# Fitting a minibinder to the NTR domain of procollagen C-endopeptidase enhancer 2

An arginine sits in a loop near the start of the target's chain, offering a positive charge, hydrogen bond donors and a long stem to lean against. The target is the NTR domain of human procollagen C-endopeptidase enhancer 2, and the binder is a helical miniprotein of 69 residues.

Target sequence: CQQKCRRTGTLEGNYCSSDFVLAGTVITTITRDGSLHATVSIINIYKEGNLAIQQAGKNMSARLTVVCKQCPLLRRGLNYIIMGQVGEDGRGKIMPNSFIMMFKTKNQKLLDALKNKQC

Starting binder: SKETEDFRIVLEQAVDQGPGMSRAELMRLIRRLARERGARFSESDLNDLLAMAENMLQYAAEFAEAASQ

The two are predicted to dock like this:
Amino acid sequence: CQQKCRRTGTLEGNYCSSDFVLAGTVITTITRDGSLHATVSIINIYKEGNLAIQQAGKNMSARLTVVCKQCPLLRRGLNYIIMGQVGEDGRGKIMPNSFIMMFKTKNQKLLDALKNKQC
Amino acid sequence: SKETEDFRIVLEQAVDQGPGMSRAELMRLIRRLARERGARFSESDLNDLLAMAENMLQYAAEFAEAASQ
């Protein structure tokens, strides 16, 4: 896991090629053997796929594995737009080329527009 | 935490002020913003800030276009 975190492709291309797309807050992280295991509190889901969603009342969360903890960087307490693949166990899998960007409220309209696009 | 808040604010400010900057100019901006805030970032943190800011700036035009519709 020594490669640089360079993202390629368009925003729409990344959206269309990903199994799930969500906005969420990183609540916990645990580093193990170069991977980061995160629990994310979900703000919104734009593409769910087969992602396993944990629900307690109105609160929804998902578990993600960042296969290379340094790339892309997920820091506890920050809000992100996260796009990735769903692993066989229903956890989200985040690869070095997965799209991750800081979420801001103004991004909502763009993400809603992407949700409506045919891939 | 204060470290998390400092990271978020410096990143947001860098993205707000960074359009049109070269990579070197953006790193200088990030270091100045951190200094003004009194934040002590490691070189690893500064490189992460730069990478994340570049990433957000890369898509800024697409976000601006969508927001105007």
């Amino acid at each position: 896991c020594q490669q640089k975190c360079r993202r390629t492709g368009t925003l729409e291309g990344n959206y269309c090629s990903s199994d799930f797309v969500l906005a969420g807050t990183v609540i916990t992280t645990i580093t193990r053997d170069g991977s980061l295991h995160a629990t994310v509190s979900i703000i919104n889901i734009y593409k769910e796929g087969n992602l396993a969603i944990q629900q307690a009342g109105k609160n929804m969360s998902a578990r993600l594995t960042v296969v290379c903890k340094q790339c892309p960087l997920l820091r506890r307490g920050l809000n992100y737009i996260i796009m990735g693949q769903v692993g066989e166990d229903g956890r989200g899998k985040i690869m070095p080329n997965s799209f991750i960007m800081m979420f801001k409220t103004k991004n909502q309209k763009l993400l809603d527009a992407l949700k409506n696009k045919q891939c | 935490s204060k470290e998390t808040e400092d990271f978020r604010i410096v990143l947001e400010q860098a993205v707000d002020q960074g359009p049109g900057m070269s990579r070197a100019e953006l790193m200088r901006l990030i270091r100045r913003l951190a200094r003004e805030r009194g934040a002590r970032f490691s070189e690893s943190d500064l490189n992460d800030l730069l990478a994340m800011a570049e990433n957000m700036l890369q898509y800024a035009a697409e976000f601006a276009e969508a927001a105007s519709q």

All structures here are computed, and each change in binding is a model's judgment of the predicted interface, not a measurement.

Initially, the binder's helix 1 lies against target Arg75, Leu78 and Met102. Helix 3 runs from target Arg75 past that loop arginine, Arg7, to Leu110. Each trial mutates the parent, meaning the best design so far.

## Along helix 3

What happens when R40S, in a loop, joins Q58Y and E62M in helix 3? Predicted affinity decreases sharply. In the parent, Arg40 has no lasting contact, while Gln58 and Glu62 only graze the target around Arg7 and Leu11. The mutant cannot be placed reliably, and no single mutation can be blamed.

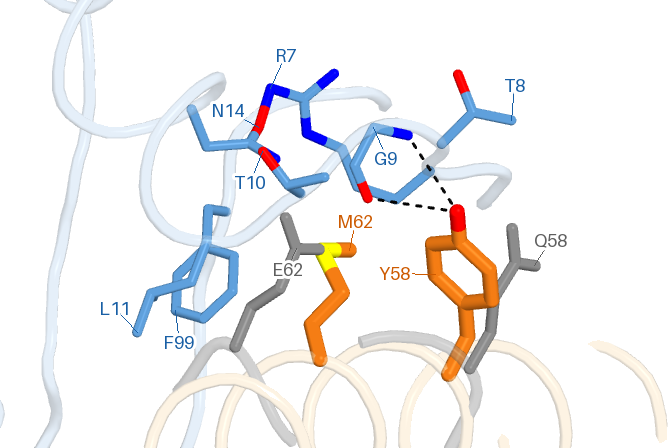
E62M and Q58Y near target Arg7, Thr10 and Leu11, with the parent overlaid on the new pose, old side chains gray, new ones orange and target residues blue. These views use one predicted model apiece and draw its polar contacts as dashes; some don't hold up in repeat predictions, and the text doesn't count them.

Does shortening the side chain with Q58N matter? Computed binding holds about level, and the parent stays. Asn58 rests against target Arg7, which glutamine only brushes, but the binder's Tyr59 loses its hydrogen bond to the backbone of target Gly9.

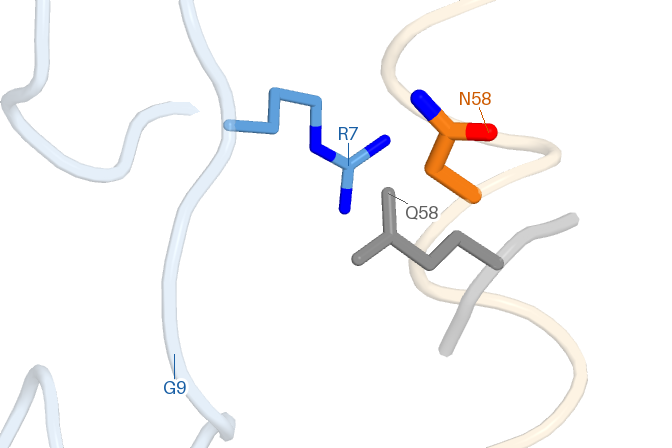
Q58N beside target Arg7 and Gly9.

What about A51R, earlier in the helix? The modelled interaction gets stronger, and the mutation is kept. Alanine makes no consistent contact, whereas arginine reaches target Gln70 and Leu73 and hydrogen bonds to the Gln70 backbone. The added reach may explain the gain.

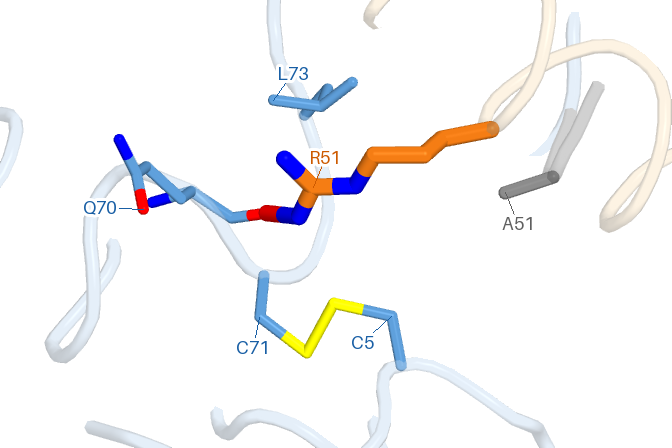
A51R beside target Gln70 and Leu73.

How does E62Y fare? Computed binding goes down steeply. The parent's Glu62 lies against target Thr10 and Leu11 and hydrogen bonds to the latter's backbone, while the mutant has no dependable pose. A bulky ring probably cannot replace a carboxylate at this backbone site.

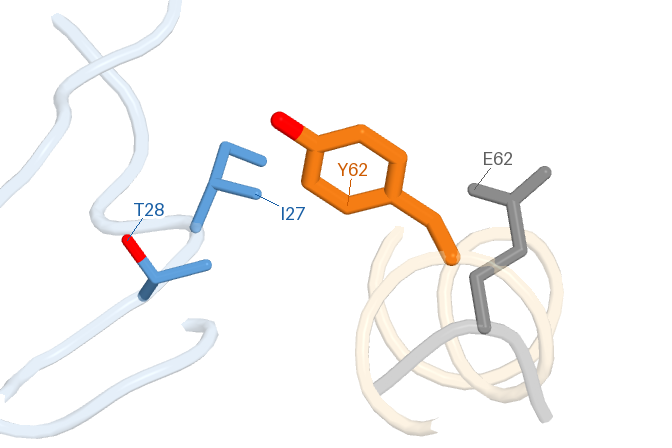
E62Y with target Ile27 and Thr28, the parent overlaid on the new pose.

## Around the target's Met102 strand

What follows from M52Q and M56Q, midway along helix 3? Predicted affinity increases slightly, and both carry forward. Binder residue 52 still touches target Leu73 but now hydrogen bonds to Tyr80, while residue 56 stays against target Met101 and Met102. An amide plausibly suits the tyrosine's hydroxyl, though this trial cannot separate the mutations.

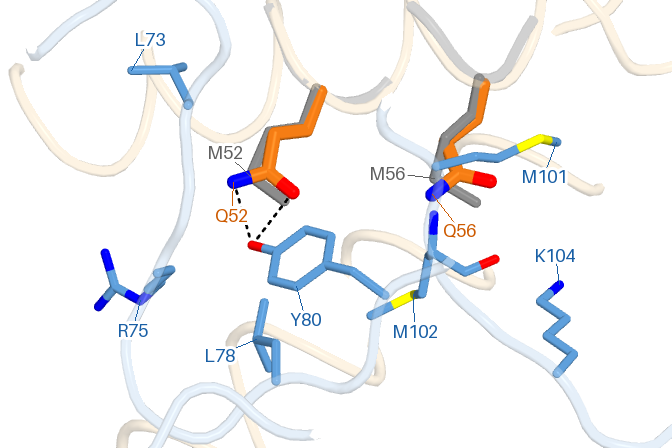
M52Q and M56Q among target Leu73, Tyr80, Met101 and Met102.

How does helix 1 respond to R8D and E12S? The modelled interaction gets much weaker. The parent's Arg8 leans on target Met102 and its Glu12 on target Lys104, but the mutant's placement is uncertain. Shorter reach or altered charge at either position could be responsible.

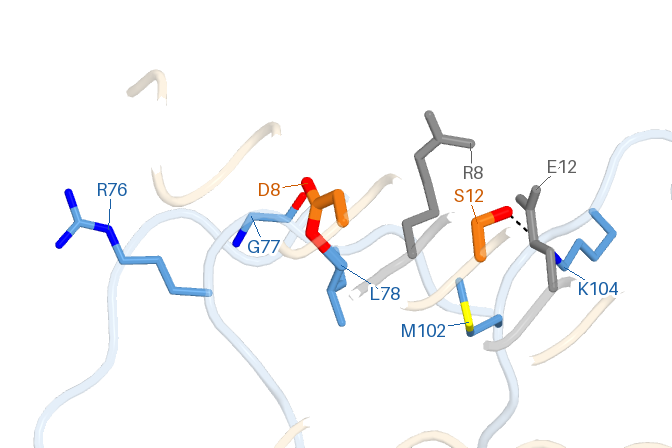
R8D and E12S near target Leu78, Met102 and Lys104.

## Between the target's loops and strand

Suppose helix 3 takes N55Y and F63M together? Computed binding goes up, giving a new parent. The binder's Asn55 hydrogen bonds to the backbone of target Ile100. Tyrosine keeps that bond, adds one to the Ser98 backbone, and nestles among target Cys5, Arg7, Pro72 and Ile100. Binder Met63 loses phenylalanine's contacts with target Leu11, Met101, Asn107 and Leu110, although the pairing leaves each mutation's share open.

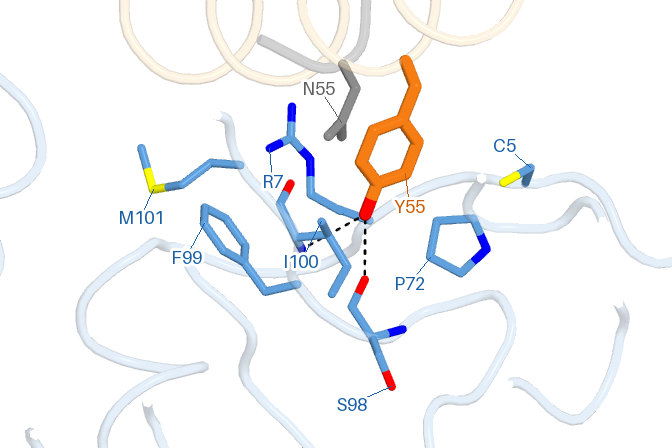
N55Y among target Cys5, Arg7, Pro72, Ser98 and Ile100.

What does another ring, Q58F, do a turn further on? Predicted affinity decreases. Phenylalanine still touches target Arg6 but lacks glutamine's hydrogen bond to the Arg7 backbone. Salt bridges to target Arg75 and Lys104 also vanish, suggesting that the ring disturbs how the binder sits.

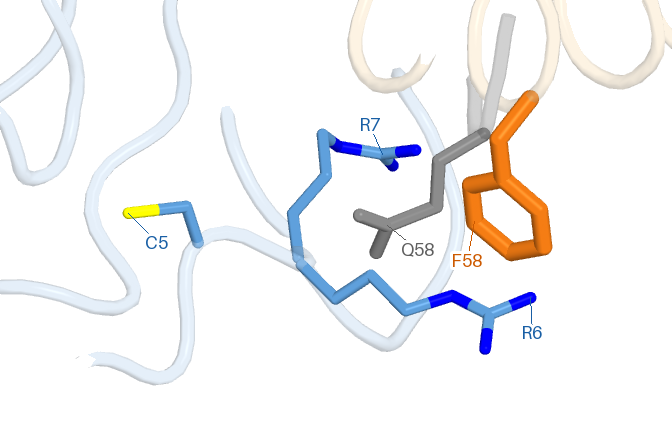
Q58F beside target Cys5, Arg6 and Arg7.

Where do Q52M, Y55Q and Q56D lead together? The modelled interaction gets weaker. Binder Met52 trades the hydrogen bond to target Tyr80 for packing around Leu73 and Leu78. Binder Gln55 gives up target Ser98 and Ile100 and bonds to the Leu73 backbone, while Asp56 retains the bond to target Met102's backbone. Losing the ring is one possible cause.

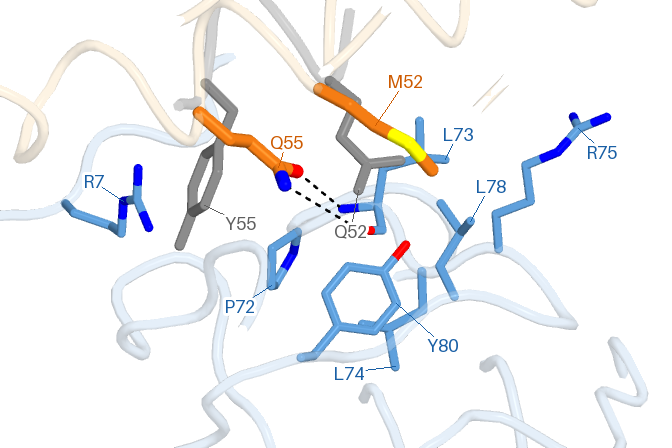
Y55Q and Q52M near target Arg7, Pro72, Leu73 and Tyr80.

And Q56D alone? Computed binding goes down a long way. The parent's Gln56 lies along target Met101 and Met102, bonding to the latter's backbone. Aspartate instead forms a salt bridge with target Arg7, and the binder shifts. The charge may pull it out of place, but that seems to depend on its neighbours, since Asp56 stays on the strand in the previous trial.

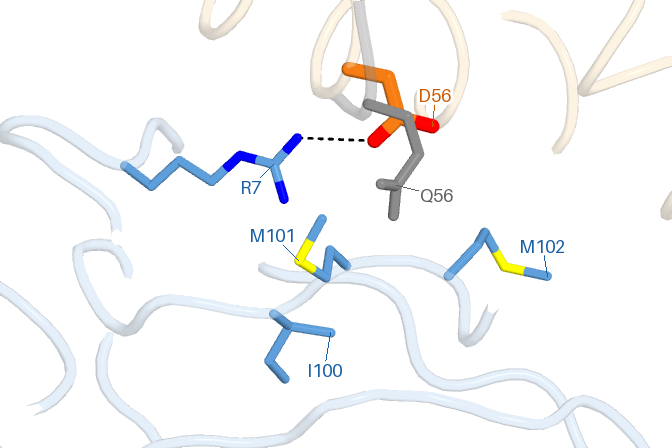
Q56D with target Arg7, Met101 and Met102.

What if Y55N restores the original asparagine? Predicted affinity decreases greatly. Asparagine merely skims target Ile100, without tyrosine's broad packing or its bonds to the target backbone. This isolates Tyr55 as valuable to the binder and suggests that it drives the earlier gain alongside F63M.

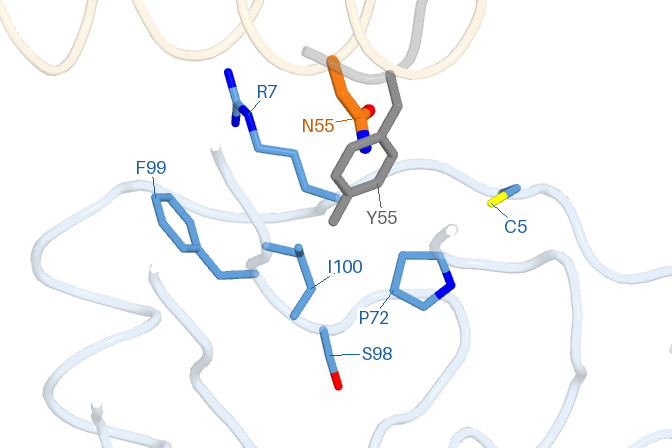
Y55N among target Cys5, Arg7, Pro72 and Ile100.

How does helix 3 take a proline, Q58P? The modelled interaction gets stronger, and proline stays. Glutamine touches target Arg6 and bonds to the Arg7 backbone, whereas proline sits against Arg7. The binder's Glu62 also regains its hold on target Thr10 and the Leu11 backbone. Proline often strains helices, but its compact ring may help this one settle against the loop.

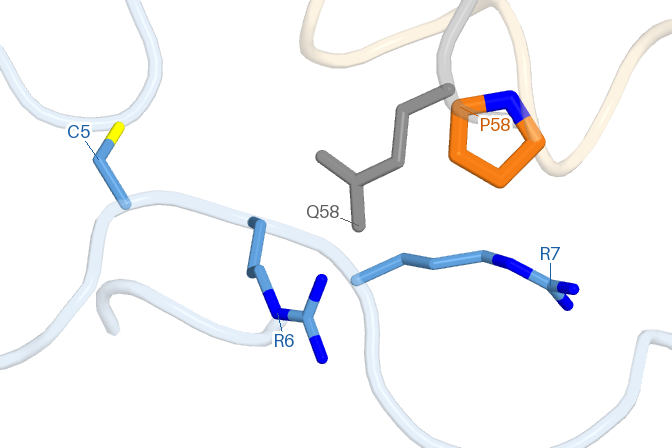
Q58P beside target Cys5, Arg6 and Arg7.

With proline installed, what comes of Q52M and Y55N? Computed binding goes down. Binder Met52 touches target Leu73 and Arg75 but drops the Tyr80 hydrogen bond. Binder Asn55 meets only target Arg7, where tyrosine spans Cys5, Arg6, Pro72 and Ile100 and bonds to the Pro96 and Ser98 backbones. This fits the earlier cost of removing the ring.

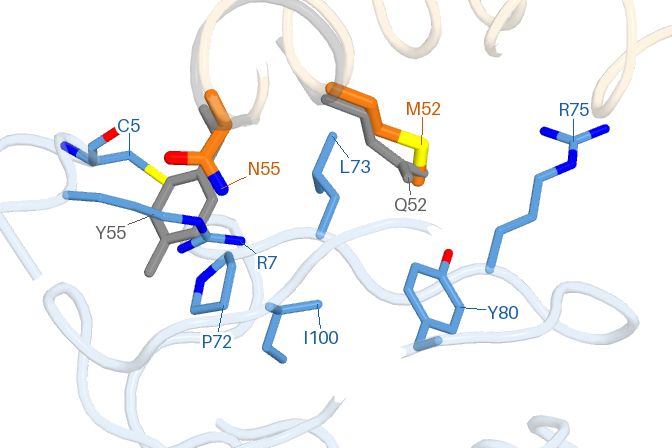
Y55N and Q52M near target Arg7, Leu73, Tyr80 and Ile100.

## Where helices 1 and 3 meet the target

What results from V15Y in helix 1 with D48V in helix 3? Predicted affinity decreases markedly. The parent's Val15 touches target Met102 and its Asp48 touches target Leu73. No trustworthy pose emerges for the mutant, so crowding and lost charge remain guesses.

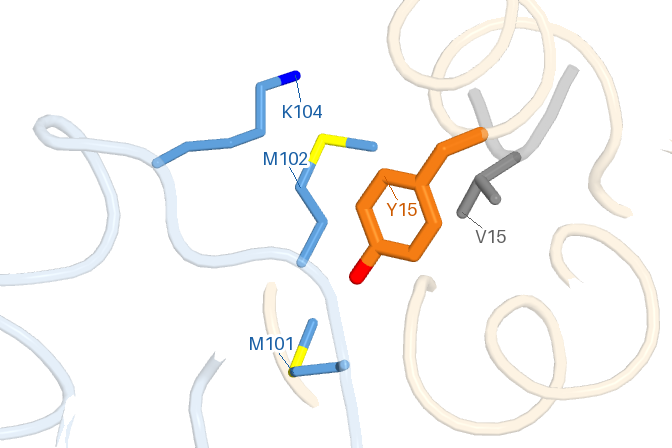
V15Y near target Met101, Met102 and Lys104.

How about F7W and L11F in helix 1, plus E62T? The modelled interaction becomes far weaker, with no clear docking position. In the parent, Phe7 covers target Arg75 and Leu78, binder Leu11 meets target Met102, and Glu62 forms a salt bridge with target Arg7. Larger rings may not fit, though every variant replacing Glu62 fares similarly.

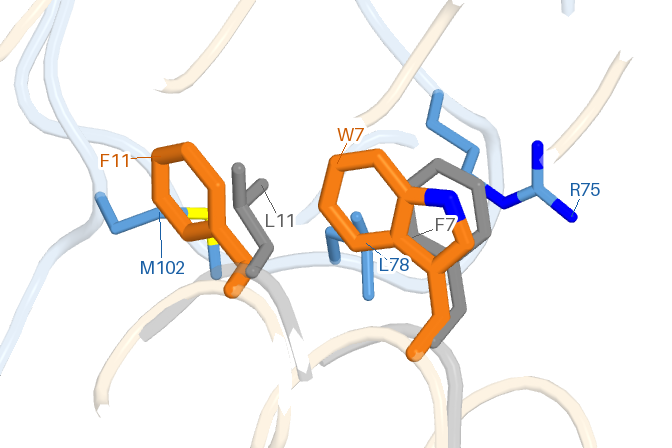
F7W and L11F near target Arg75, Leu78 and Met102.

## The middle and ends of helix 3

Does R51S change anything? Computed binding is essentially unchanged, and the parent keeps arginine. Serine loses the bond to target Gln70's backbone and hardly reaches Leu73. Given the earlier gain from A51R, the contacts do not explain this tolerance.

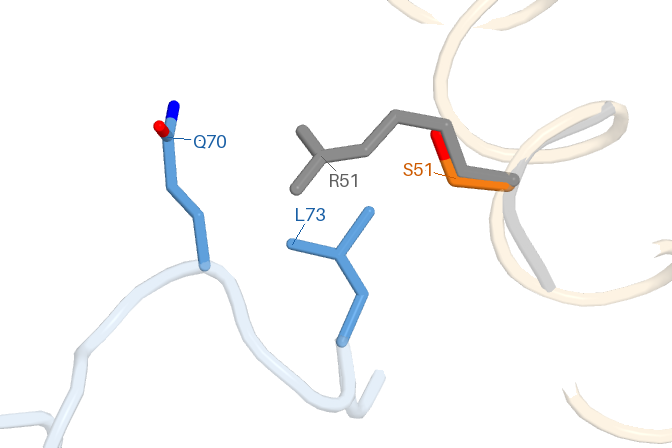
R51S beside target Gln70 and Leu73.

What does returning to methionine with Q56M do? Predicted affinity stays about the same, so glutamine remains. Methionine gives up the hydrogen bond to target Met102's backbone but lies against Tyr80, Met101 and Met102. The extra packing may offset the lost bond.

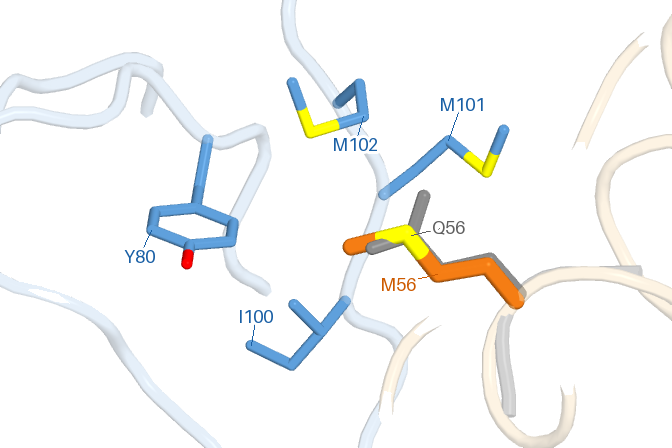
Q56M among target Tyr80, Met101 and Met102.

What happens with S44R, L57A and A66L, spread along the helix? Computed binding goes up, and all three are kept. Binder residues 44 and 57 have no persistent target contact before or after. Residue 66 touches target Leu110 in both designs, with leucine offering more nonpolar surface. That may help, but no mutation is tested alone.

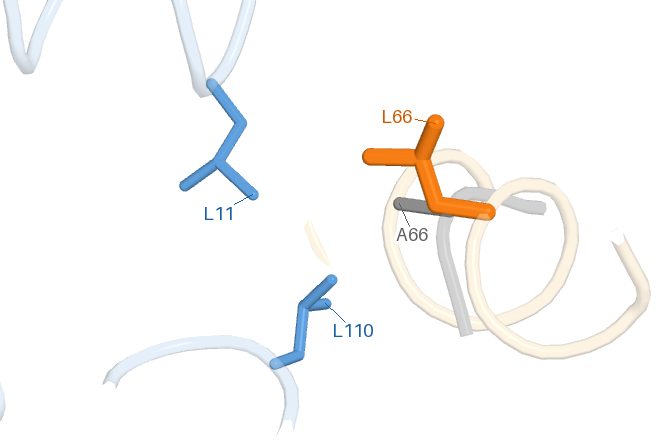
A66L beside target Leu11 and Leu110.

## The whole interface

This last design is the best overall, with predicted affinity far above the starting binder's and a confidently modelled interface. It carries S44R, A51R, M52Q, N55Y, M56Q, L57A, Q58P, F63M and A66L.

Final binder: SKETEDFRIVLEQAVDQGPGMSRAELMRLIRRLARERGARFSERDLNDLLRQAEYQAPYAAEMAELASQ

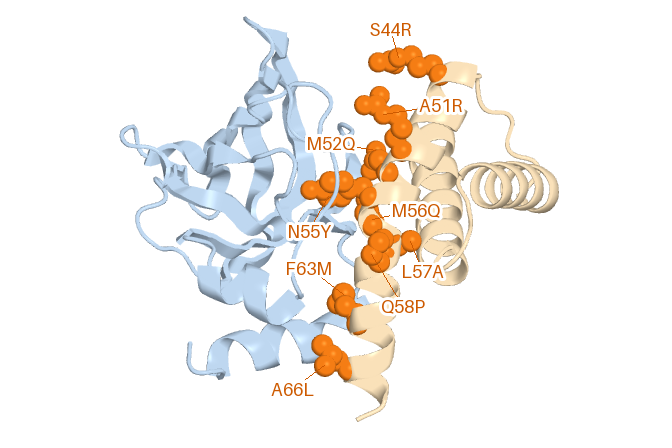
The final complex, with the target pale blue, the binder pale orange and side chains that differ from the start as orange spheres.

The predictions favor a binder whose helix 3 fits closely against the target's Arg7 loop. The clearest preferences are tyrosine at 55, combining ring packing with bonds to the target backbone, compact proline at 58, and glutamate at 62, facing target Arg7 and the Leu11 backbone. Binder position 56 suits uncharged glutamine or methionine along the target's Met102 strand. Support is softer for glutamine at 52 and leucine at 66, and position 51 accepts serine as well as arginine.

On helix 1, the favored design retains Phe7, Arg8, Leu11 and Glu12 over target Leu78 and Met102. Its Asp16 pairs with target Lys104 and Lys106, as its helix 3 residues Asp45 and Asp48 do with target Arg75. The predictions argue against replacing binder Glu62, shrinking Tyr55, putting aspartate at 56 or adding an aromatic ring at 58. They also disfavor bulkier or shorter side chains on helix 1's contact face, though those are tested only in combination.